Nanobody variants against the Lysinibacillus sphaericus hydrolase Bsph_4138

A loop phenylalanine followed by two prolines is the landmark of this site on Bsph_4138, a UPF0173 metal-dependent hydrolase from Lysinibacillus sphaericus. Nothing here was measured: all structures and binding effects are computational predictions.

Target sequence: MEISYHGHSIVKIQTNGKTILIDPFINGNGQTDLKVAEEAPDIILLTHGHNDHVGDTIELAKKKDALVIAPNELANWISWQGVKTHPMHIGGAKEFDFGKVKFTQAFHGSSYVTDTKEIIYMGMPAGILLFVEGLTIYHAGDTALFSDMKLIGERHPIDIAFLPIGDNFTMGPEDAACAVSFLQPKIVVPIHYNTFPPIEQDPQIFADLVQNSEVQILKAGEKVNCF

Starting nanobody (VHH) sequence: EVKLVESGGGLVQPGGSLRLSCAASGFFIGGYITGWYRQTPGKQRDLVADISIRGTINYGDSVKGRFTISRDNTKNTVYLQMNSLKPEDTAVYYCAAILIFYVGVRYWGQGTQVTVSS

Computed backbone of the complex, before any changes:
């Protein structure tokens, strides 16, 4: 199994001959090493409906008839584009042939802006717990700090957490370091920073604040160093 | 530092052509709706043309068929080819980049003067 970061919020997991992409914002992402033409995922997981997370999902899914797992309203909207989807909601979990997926709380917004500047409601934003090959992976999506992160950490021993640090629209470094203390992951990877000017950050500021977890500051294309 | 720098403006006779360029630095232009606006004194900026992240193009009614917008992401630059220029096209032309899903994030260049006169 390989777990790699590809810029902004893109996480790739390669497991049992399958490729999982989380939040595949490739076109328009100046940080990513990925190209839409070269990717062919089997599963796509979406945290919420913002354009910088949904990204290239529809095009990518059509390459191999990939399953898109997303919050209910977003999943329905994607299904109307001719894509196979599985809708879920916050707090729900489901076993799949590749692993288990559970959606958590996230405190953010969720909408999609069309090229004609229409704002489409996409339901509630979510964090994702992914249980694959004996590892628990937490992708927070976009979120504020919230106290129920303690509950998430207590109920689910987290091996790897991906947390936003960009500030302005999500947690900044200080709140993200507090989130680490609540979640207690073995490894934490800062995400969602330096993609756009409003979210410019020095990830070392976050790393310097974290206690009792290993921080891995990854460049696009780099793998998580597990264990 | 975010910056948009326009070039290619100037004085041209009616029926002539100009090509405007807008070079972006400090951000990746491919992540934005980018395009051109123009302004005459005392009026608001009007859309001339824009191009979305996915390549959808919109033109203002008065320039459709005469102007062509394009974008080269590898050069971080957006272009406006202006043909069959009329005196009514005289304005300051501004490059803009808009992060559509963060509506309040919009960047402007300093503008370049285009004057169409005999």
């Amino acid at each position: 199994m390989e777990i790699s970061y590809h810029g902004h919020s893109i996480v790739k997991i390669q497991t049992n001959g399958k490729t999982i992409l989380i939040d595949p914002f490739i076109n328009g992402n100046g940080q990513t090493d990925l190209k839409v033409a070269e990717e062919a995922p089997d599963i796509i997981l979406l945290t919420h409906g913002h354009n910088d997370h949904v990204g290239d999902t529809i095009e990518l899914a059509k390459k191999k008839d990939a399953l898109v797992i997303a919050p209910n309203e977003l999943a329905n909207w994607i299904s109307w584009q001719g894509v196979k989807t599985h809708p879920m909601h916050i707090g729900g979990a489901k076993e799949f042939d590749f692993g288990k997926v559970k959606f958590t709380q996230a405190f953010h917004g969720s909408s999609y802006v069309t090229d004609t500047k229409e704002i489409i409601y996409m339901g509630m934003p979510a964090g994702i717990l992914l249980f694959v090959e004996g590892l628990t992976i937490y992708h927070a999506g976009d979120t504020a700090l919230f106290s129920d992160m303690k509950l998430i950490g207590e109920r689910h021993p987290i091996d790897i957490a991906f947390l936003p640090i960009g500030d302005n629209f999500t947690m900044g470094p200080e709140d993200a370091a507090c989130a680490v203390s609540f979640l207690q992951p073995k490894i934490v990877v800062p995400i969602h920073y330096n993609t756009f000017p409003p979210i410019e950050q020095d990830p070392q500021i976050f790393a310097d604040l974290v206690q009792n977890s290993e921080v891995q500051i990854l460049k696009a294309g780099e793998k998580v160093n597990c264990f | 530092e975010v910056k948009l720098v326009e070039s290619g403006g100037g004085l041209v006779q009616p029926g002539g052509s100009l090509r405007l360029s807008c070079a972006a630095s400090g951000f990746f232009i491919g992540g934005y709706i980018t395009g051109w606006y123009r302004q005459t004194p005392g009026k608001q900026r009007d859309l001339v043309a824009d191009i979305s992240i996915r390549g959808t193009i919109n033109y203002g009614d008065s320039v459709k068929g005469r102007f062509t917008i394009s974008r080269d992401n590898t050069k971080n630059t957006v272009y406006l080819q202006m043909n069959s220029l009329k005196p009514e096209d005289t304005a300051v032309y501004y490059c803009a980049a808009i992060l559509i899903f963060y509506v309040g994030v919009r960047y402007w260049g300093q503008g370049t003067q285009v004057t169409v006169s005999s």

Numbering runs sequentially along each chain and follows no antibody scheme. Initially, the binder's CDR1 lies against target G28 to G30, F196 and P197, while CDR2 makes polar contacts with target G55, D56 and D115. CDR3 rests on target residues including N51, V113, F169 and F196. Each variant is made from and compared with the current lead, at first the starting design.

Y to M at binder position 102, in CDR3, leaves predicted binding about the same and is not kept. Methionine preserves the contact with target F169 and also reaches F196, but binder F101 leaves F196, and binder R54 and T56 each lose a hydrogen bond. The tyrosine ring appears replaceable.

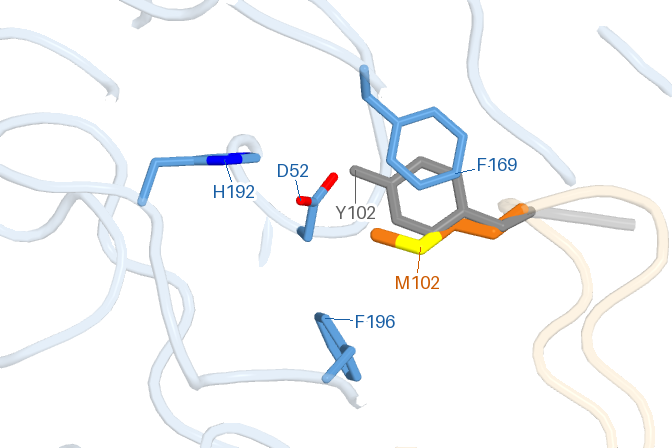
Binder Y102M near target D52, F169, H192 and F196, with the old side chain gray, the new one orange and target residues blue. Throughout, dashed lines are the polar contacts of just the one model drawn; the description keeps to bonds found in a majority of the models.

With S to R at position 52, in CDR2, the variant is predicted to bind worse, so serine stays. Serine hydrogen-bonds to target D115, whereas arginine lies against it and bonds to its backbone. Binder T56 loses its own bond to D115, and CDR3 contacts shift at target V113 and lapse at P198. The bulky group may disturb its neighbors despite its complementary charge.

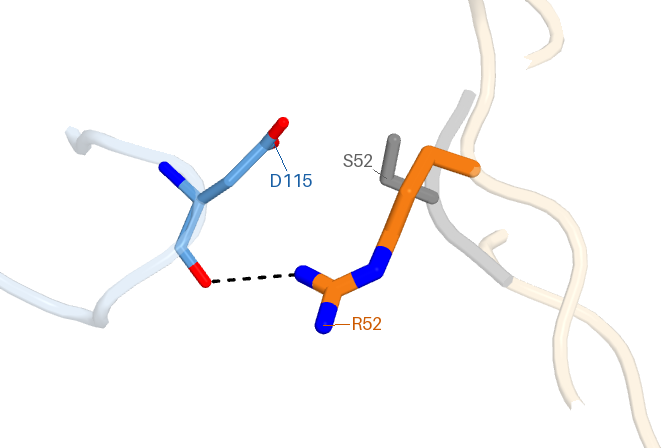
Binder S52R beside target D115.

T to K at position 56 in CDR2, together with F to V at position 101 in CDR3, comes out level in the prediction. Lysine touches target D115 without threonine's hydrogen bond, and valine reaches target N51, D52 and F196 just as phenylalanine does. A large ring seems unnecessary for those contacts, though the mutations could offset each other. Neither is kept.

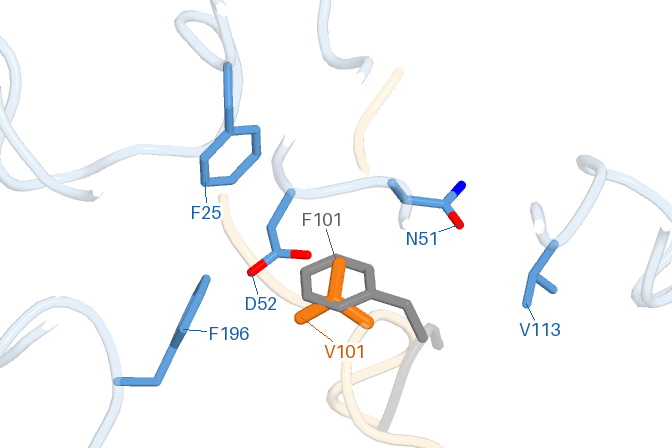
Binder F101V among target F25, N51, D52, V113 and F196.

G to H at position 31, in CDR1, makes the nanobody far less likely to bind, by the model, and is dropped. Glycine only grazes target G28 and F196, and with histidine the binder cannot be placed reliably. There may be little room for a side chain, or the loop may need glycine's backbone freedom.

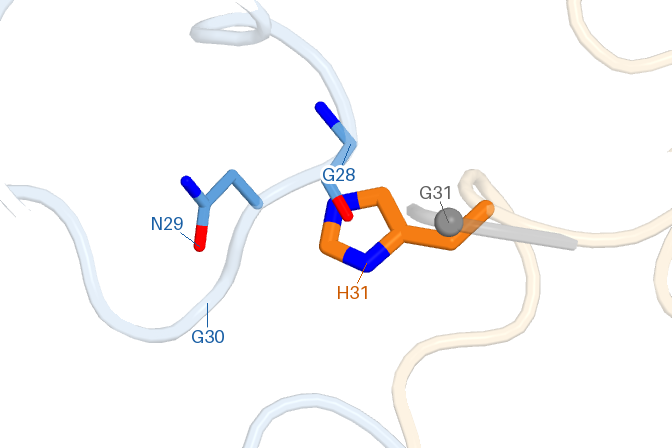
Binder G31H beside target G28, N29 and G30.

Combining G to Q at position 31 with R to A at position 54, in CDR2, puts the variant far behind in the prediction, and both are discarded. No dependable binding arrangement emerges. Alanine cannot supply arginine's salt bridge to target D56 or its hydrogen bond to the G55 backbone, but losing the glycine could be enough by itself.

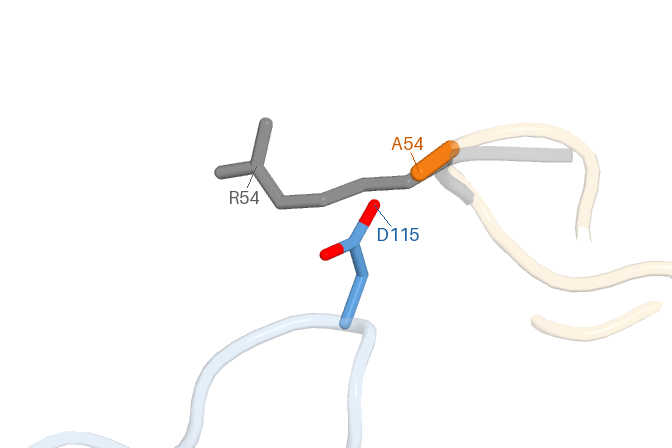
Binder R54A near target D115, with the old binder laid onto the new pose.

S to K at position 52 is predicted to be harmless, without displacing the current lead. Lysine rests against target D115, and the hydrogen bonds from binder positions 52 and 56 disappear. Arginine causes some of the same losses yet fares worse, so neither length nor positive charge alone explains that penalty.

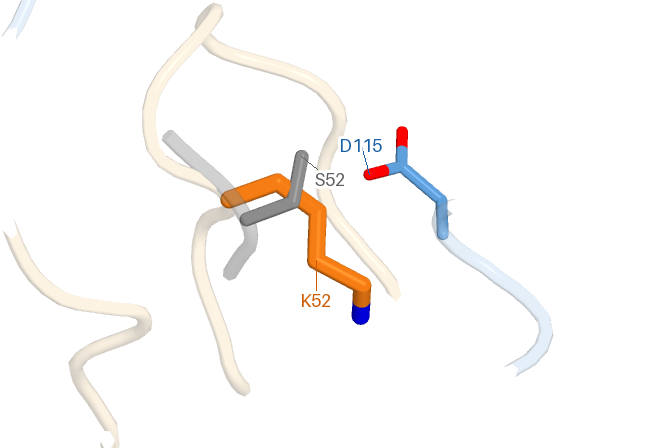
Binder S52K beside target D115.

After L to D at position 99, in CDR3, the modelled interaction is about as strong as before. Leucine's contact with target F196 goes, and aspartate finds no steady partner. Binder D50 gains a salt bridge to target K117, while binder R54 moves from target G55 and D56 to Y112 and D115. These polar contacts may compensate. Leucine is retained.

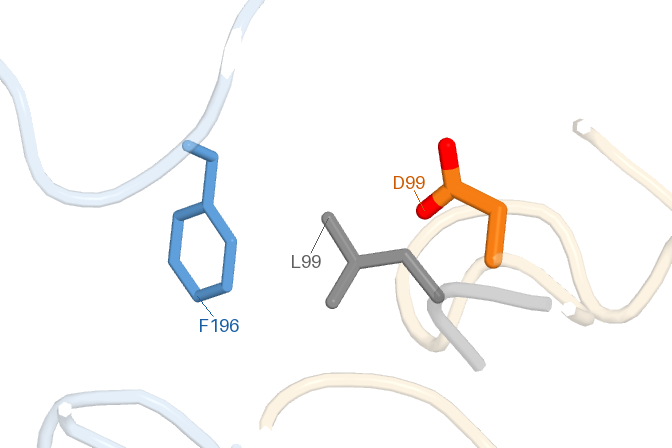
Binder L99D near target F196.

F to P at position 101 comes out ahead in the prediction, and this variant becomes the current lead. Phenylalanine touches target N51, D52 and F196, whereas proline sits against H50 and N51. Binder I100 now also reaches N51, and binder D50 pairs with target K117. Proline's compact ring and restricted backbone may settle CDR3 against this target loop. Smallness alone may not suffice, since the valine-containing variant shows no gain.

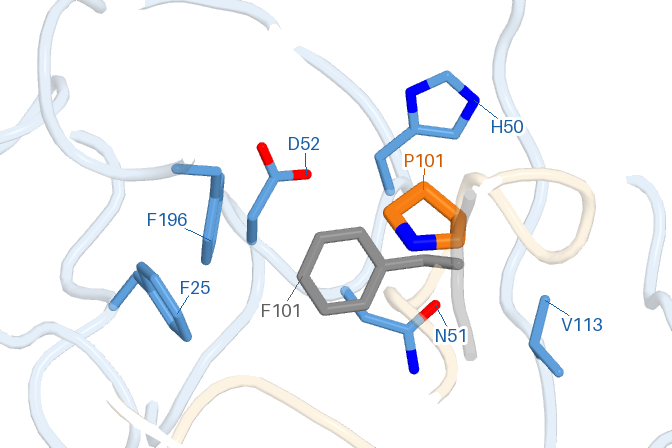
Binder F101P among target F25, H50, N51, D52, V113 and F196.

When S to K at position 52 accompanies P to N at position 101, the modelled interaction gets much weaker, and neither is kept. The binder has no reliable placement in which to follow the former contacts with target D115, H50 and N51. Lysine alone is tolerated in the starting design, which casts suspicion on asparagine, but this variant does not isolate it.

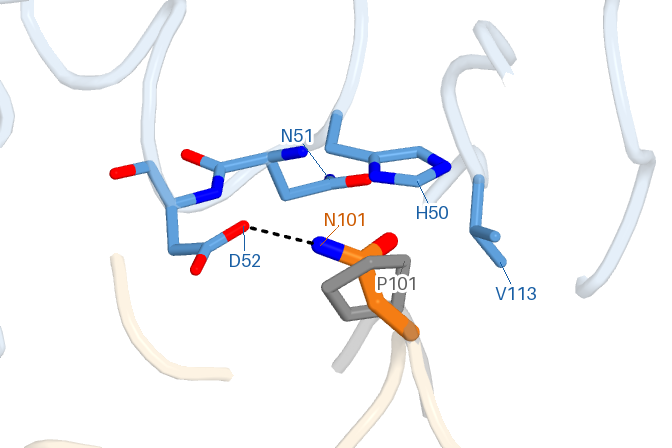
Binder P101N near target H50, N51, D52 and V113.

On its own, T to K at position 56 makes little difference to predicted binding, and threonine stays. Lysine keeps touching target D115 but gives up the hydrogen bond. Attraction between the opposite charges may make up for it, or the bond may contribute little.

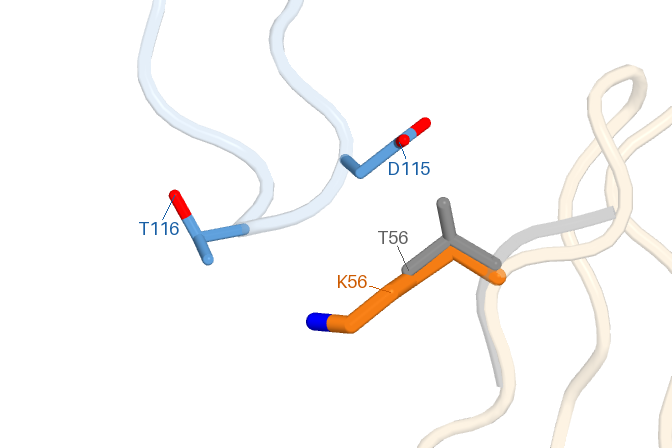
Binder T56K beside target D115 and T116.

G to W at position 31 is predicted to be harmful and is set aside. In the current lead, glycine forms a backbone-to-backbone hydrogen bond with target G28. Tryptophan also bonds to that backbone and lies on G28 and G30, but binder F28 loses its hold on target G28, N29 and G30. The new ring seems to displace an existing contact. Histidine's penalty is larger, so size is probably only part of the explanation.

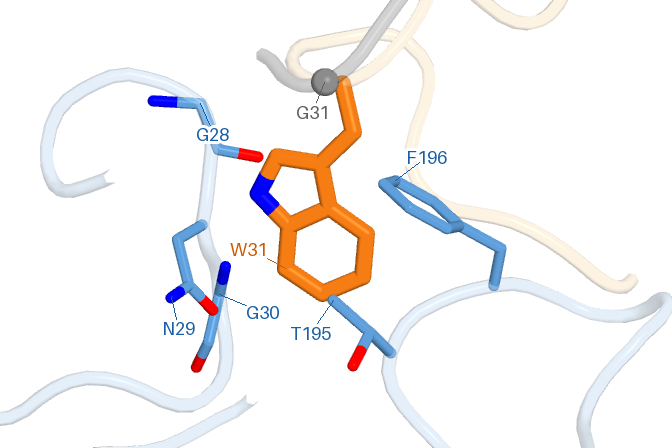
Binder G31W near target G28, N29, G30, T195 and F196.

Y to A at position 102 is neutral in the prediction and is not carried forward. Even alanine touches target F169, and binder L99 now joins it there, while binder V105 leaves target P198. As with methionine, the result suggests that this contact does not need an aromatic partner.

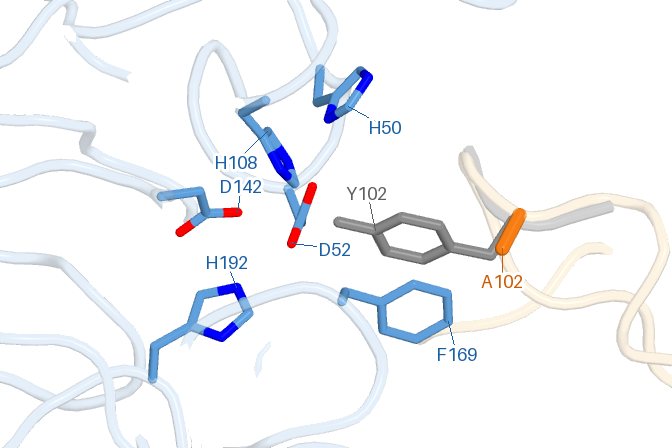
Binder Y102A with target H50, D52, H108, D142, F169 and H192.

V to I at position 105, in CDR3, leaves the nanobody about as likely to bind, by the model. The longer side chain keeps target P198 and adds F169. This extra nonpolar contact brings no evident benefit, and valine remains.

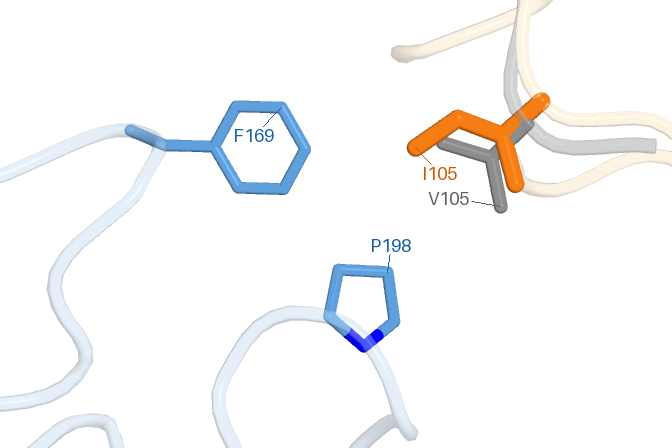
Binder V105I beside target F169 and P198.

With Y to F at position 32 in CDR1 and I to T at position 53 in CDR2, the modelled interaction gets stronger, and both enter the current lead. Phenylalanine lies against target F196 as tyrosine does. Isoleucine brushes target N27 and G28, while threonine has no lasting contact, and binder Y107 newly meets target P197. Shedding a hydroxyl may suit the nonpolar patch, and threonine may suit a solvent-facing position, but neither mutation can be credited separately.

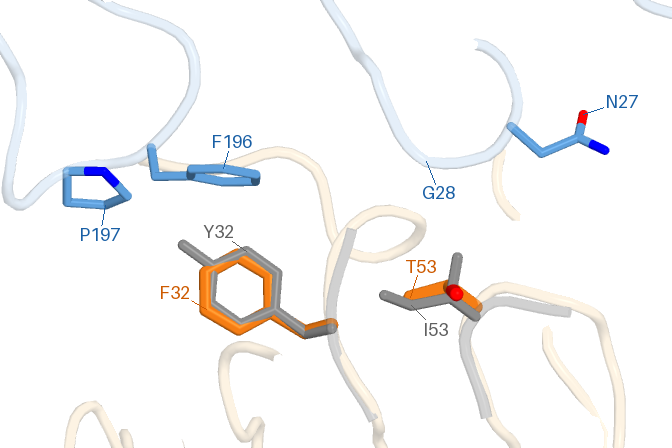
Binder Y32F and I53T with target N27, G28, F196 and P197.

N to K at position 58, in CDR2, is predicted to bind about equally well and is not adopted. Asparagine only skims target D115, and lysine forms no stable pair with it. Elsewhere the binder trades contacts: D50 and S52 lose their links to target K117 and D115, while binder Y37 bonds to K117 and binder R54 engages target G55 and D56.

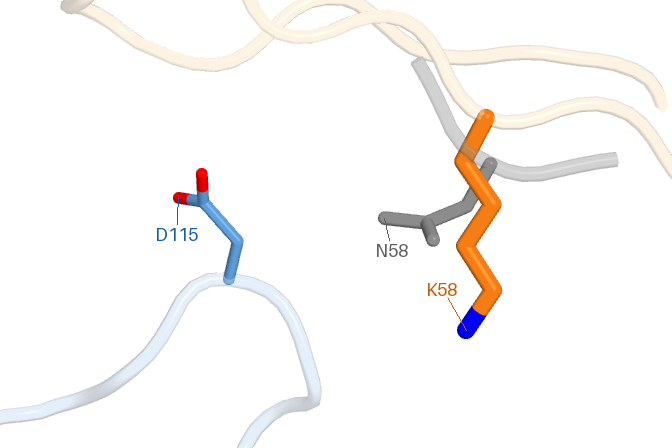
Binder N58K near target D115.

T to M at position 34, in CDR1, is predicted to be slightly helpful and joins the current lead. Neither residue contacts the target consistently, but the backbone hydrogen bond between binder G31 and target G28 reappears. Methionine may act indirectly by adjusting how CDR1 sits.

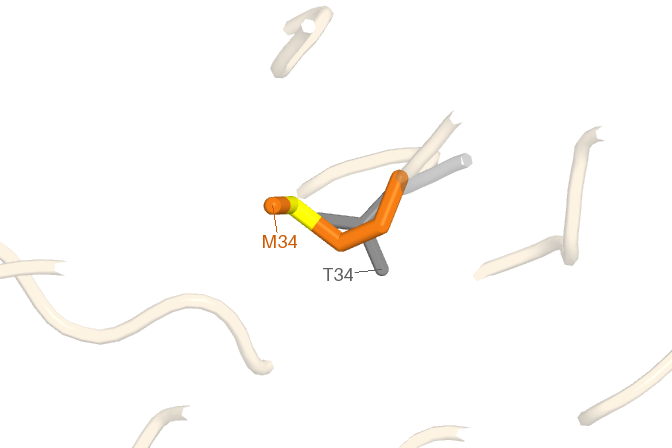
Binder T34M, with no target residue close enough to be drawn.

For T to R at position 56, the prediction is essentially unchanged, so threonine stays. Arginine lies along target D115 and T116 without threonine's hydrogen bond. Binder Y102 gains a bond to target D52, while binder G31 loses its bond to target G28. As with lysine, positive charge here offers no clear advantage.

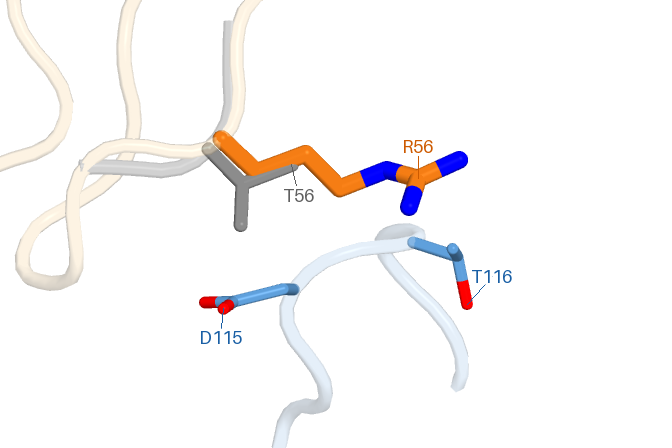
Binder T56R beside target D115 and T116.

P to T at position 101 roughly ties with the current lead in the prediction, and proline is kept. Proline here touches target H50, N51 and D52. Threonine retains H50 and hydrogen-bonds to both the backbone and side chain of N51, which may substitute for proline's rigidity. Both reach H50, unlike phenylalanine or valine.

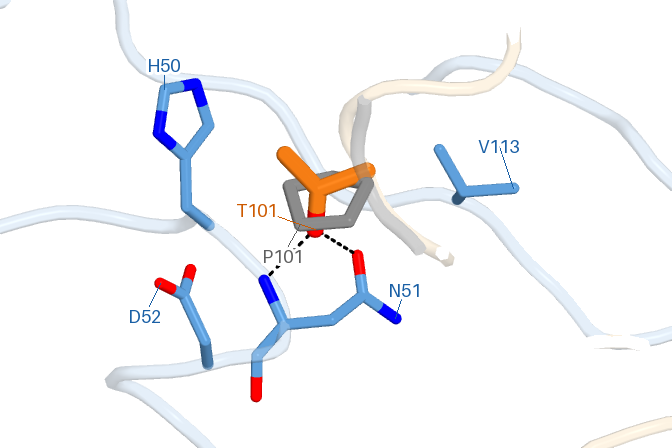
Binder P101T near target H50, N51, D52 and V113.

The best design overall carries F101P, Y32F, I53T and T34M. It is predicted to bind far better than the start, and its interface is modelled with confidence.

Final sequence: EVKLVESGGGLVQPGGSLRLSCAASGFFIGGFIMGWYRQTPGKQRDLVADISTRGTINYGDSVKGRFTISRDNTKNTVYLQMNSLKPEDTAVYYCAAILIPYVGVRYWGQGTQVTVSS

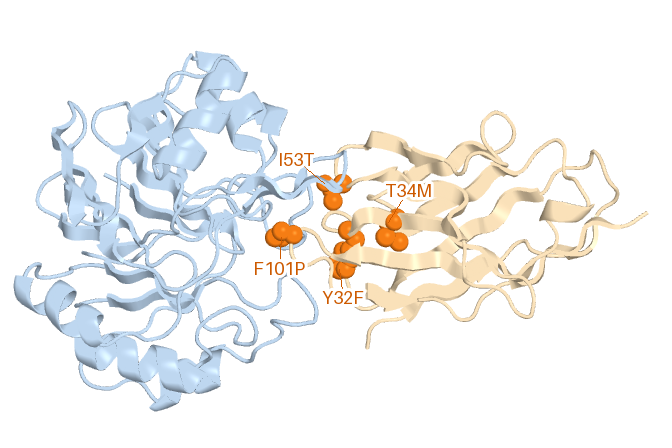
The whole final complex, with the target pale blue, the binder pale orange and side chains that differ from the start as orange spheres.

The predictions favor a binder that covers the target's F196, P197 and P198 with nonpolar or aromatic side chains, here V2, F27, L99, V105 and Y107. Against target H50 and N51, they favor a compact residue at binder position 101, either proline or a hydrogen-bonding threonine, with binder I100 alongside on target N51 and V113. Along target G28 to G30, they prefer glycine at binder position 31, with binder F28 lying on the loop. Binder F32 and T53 are favored as a pair, and M34 slightly.

The polar side of the modelled interface pairs binder D50 with target K117, binder R54 with target D56, and the small hydroxyl side chains of binder S52 and T56 with target D115, although these links can be traded. Binder positions 56, 58, 99, 102 and 105 tolerate the replacements tried, without gaining from added charge or contact. The predictions argue against histidine or tryptophan at position 31, arginine at position 52, and the combinations of G31Q with R54A and S52K with P101N.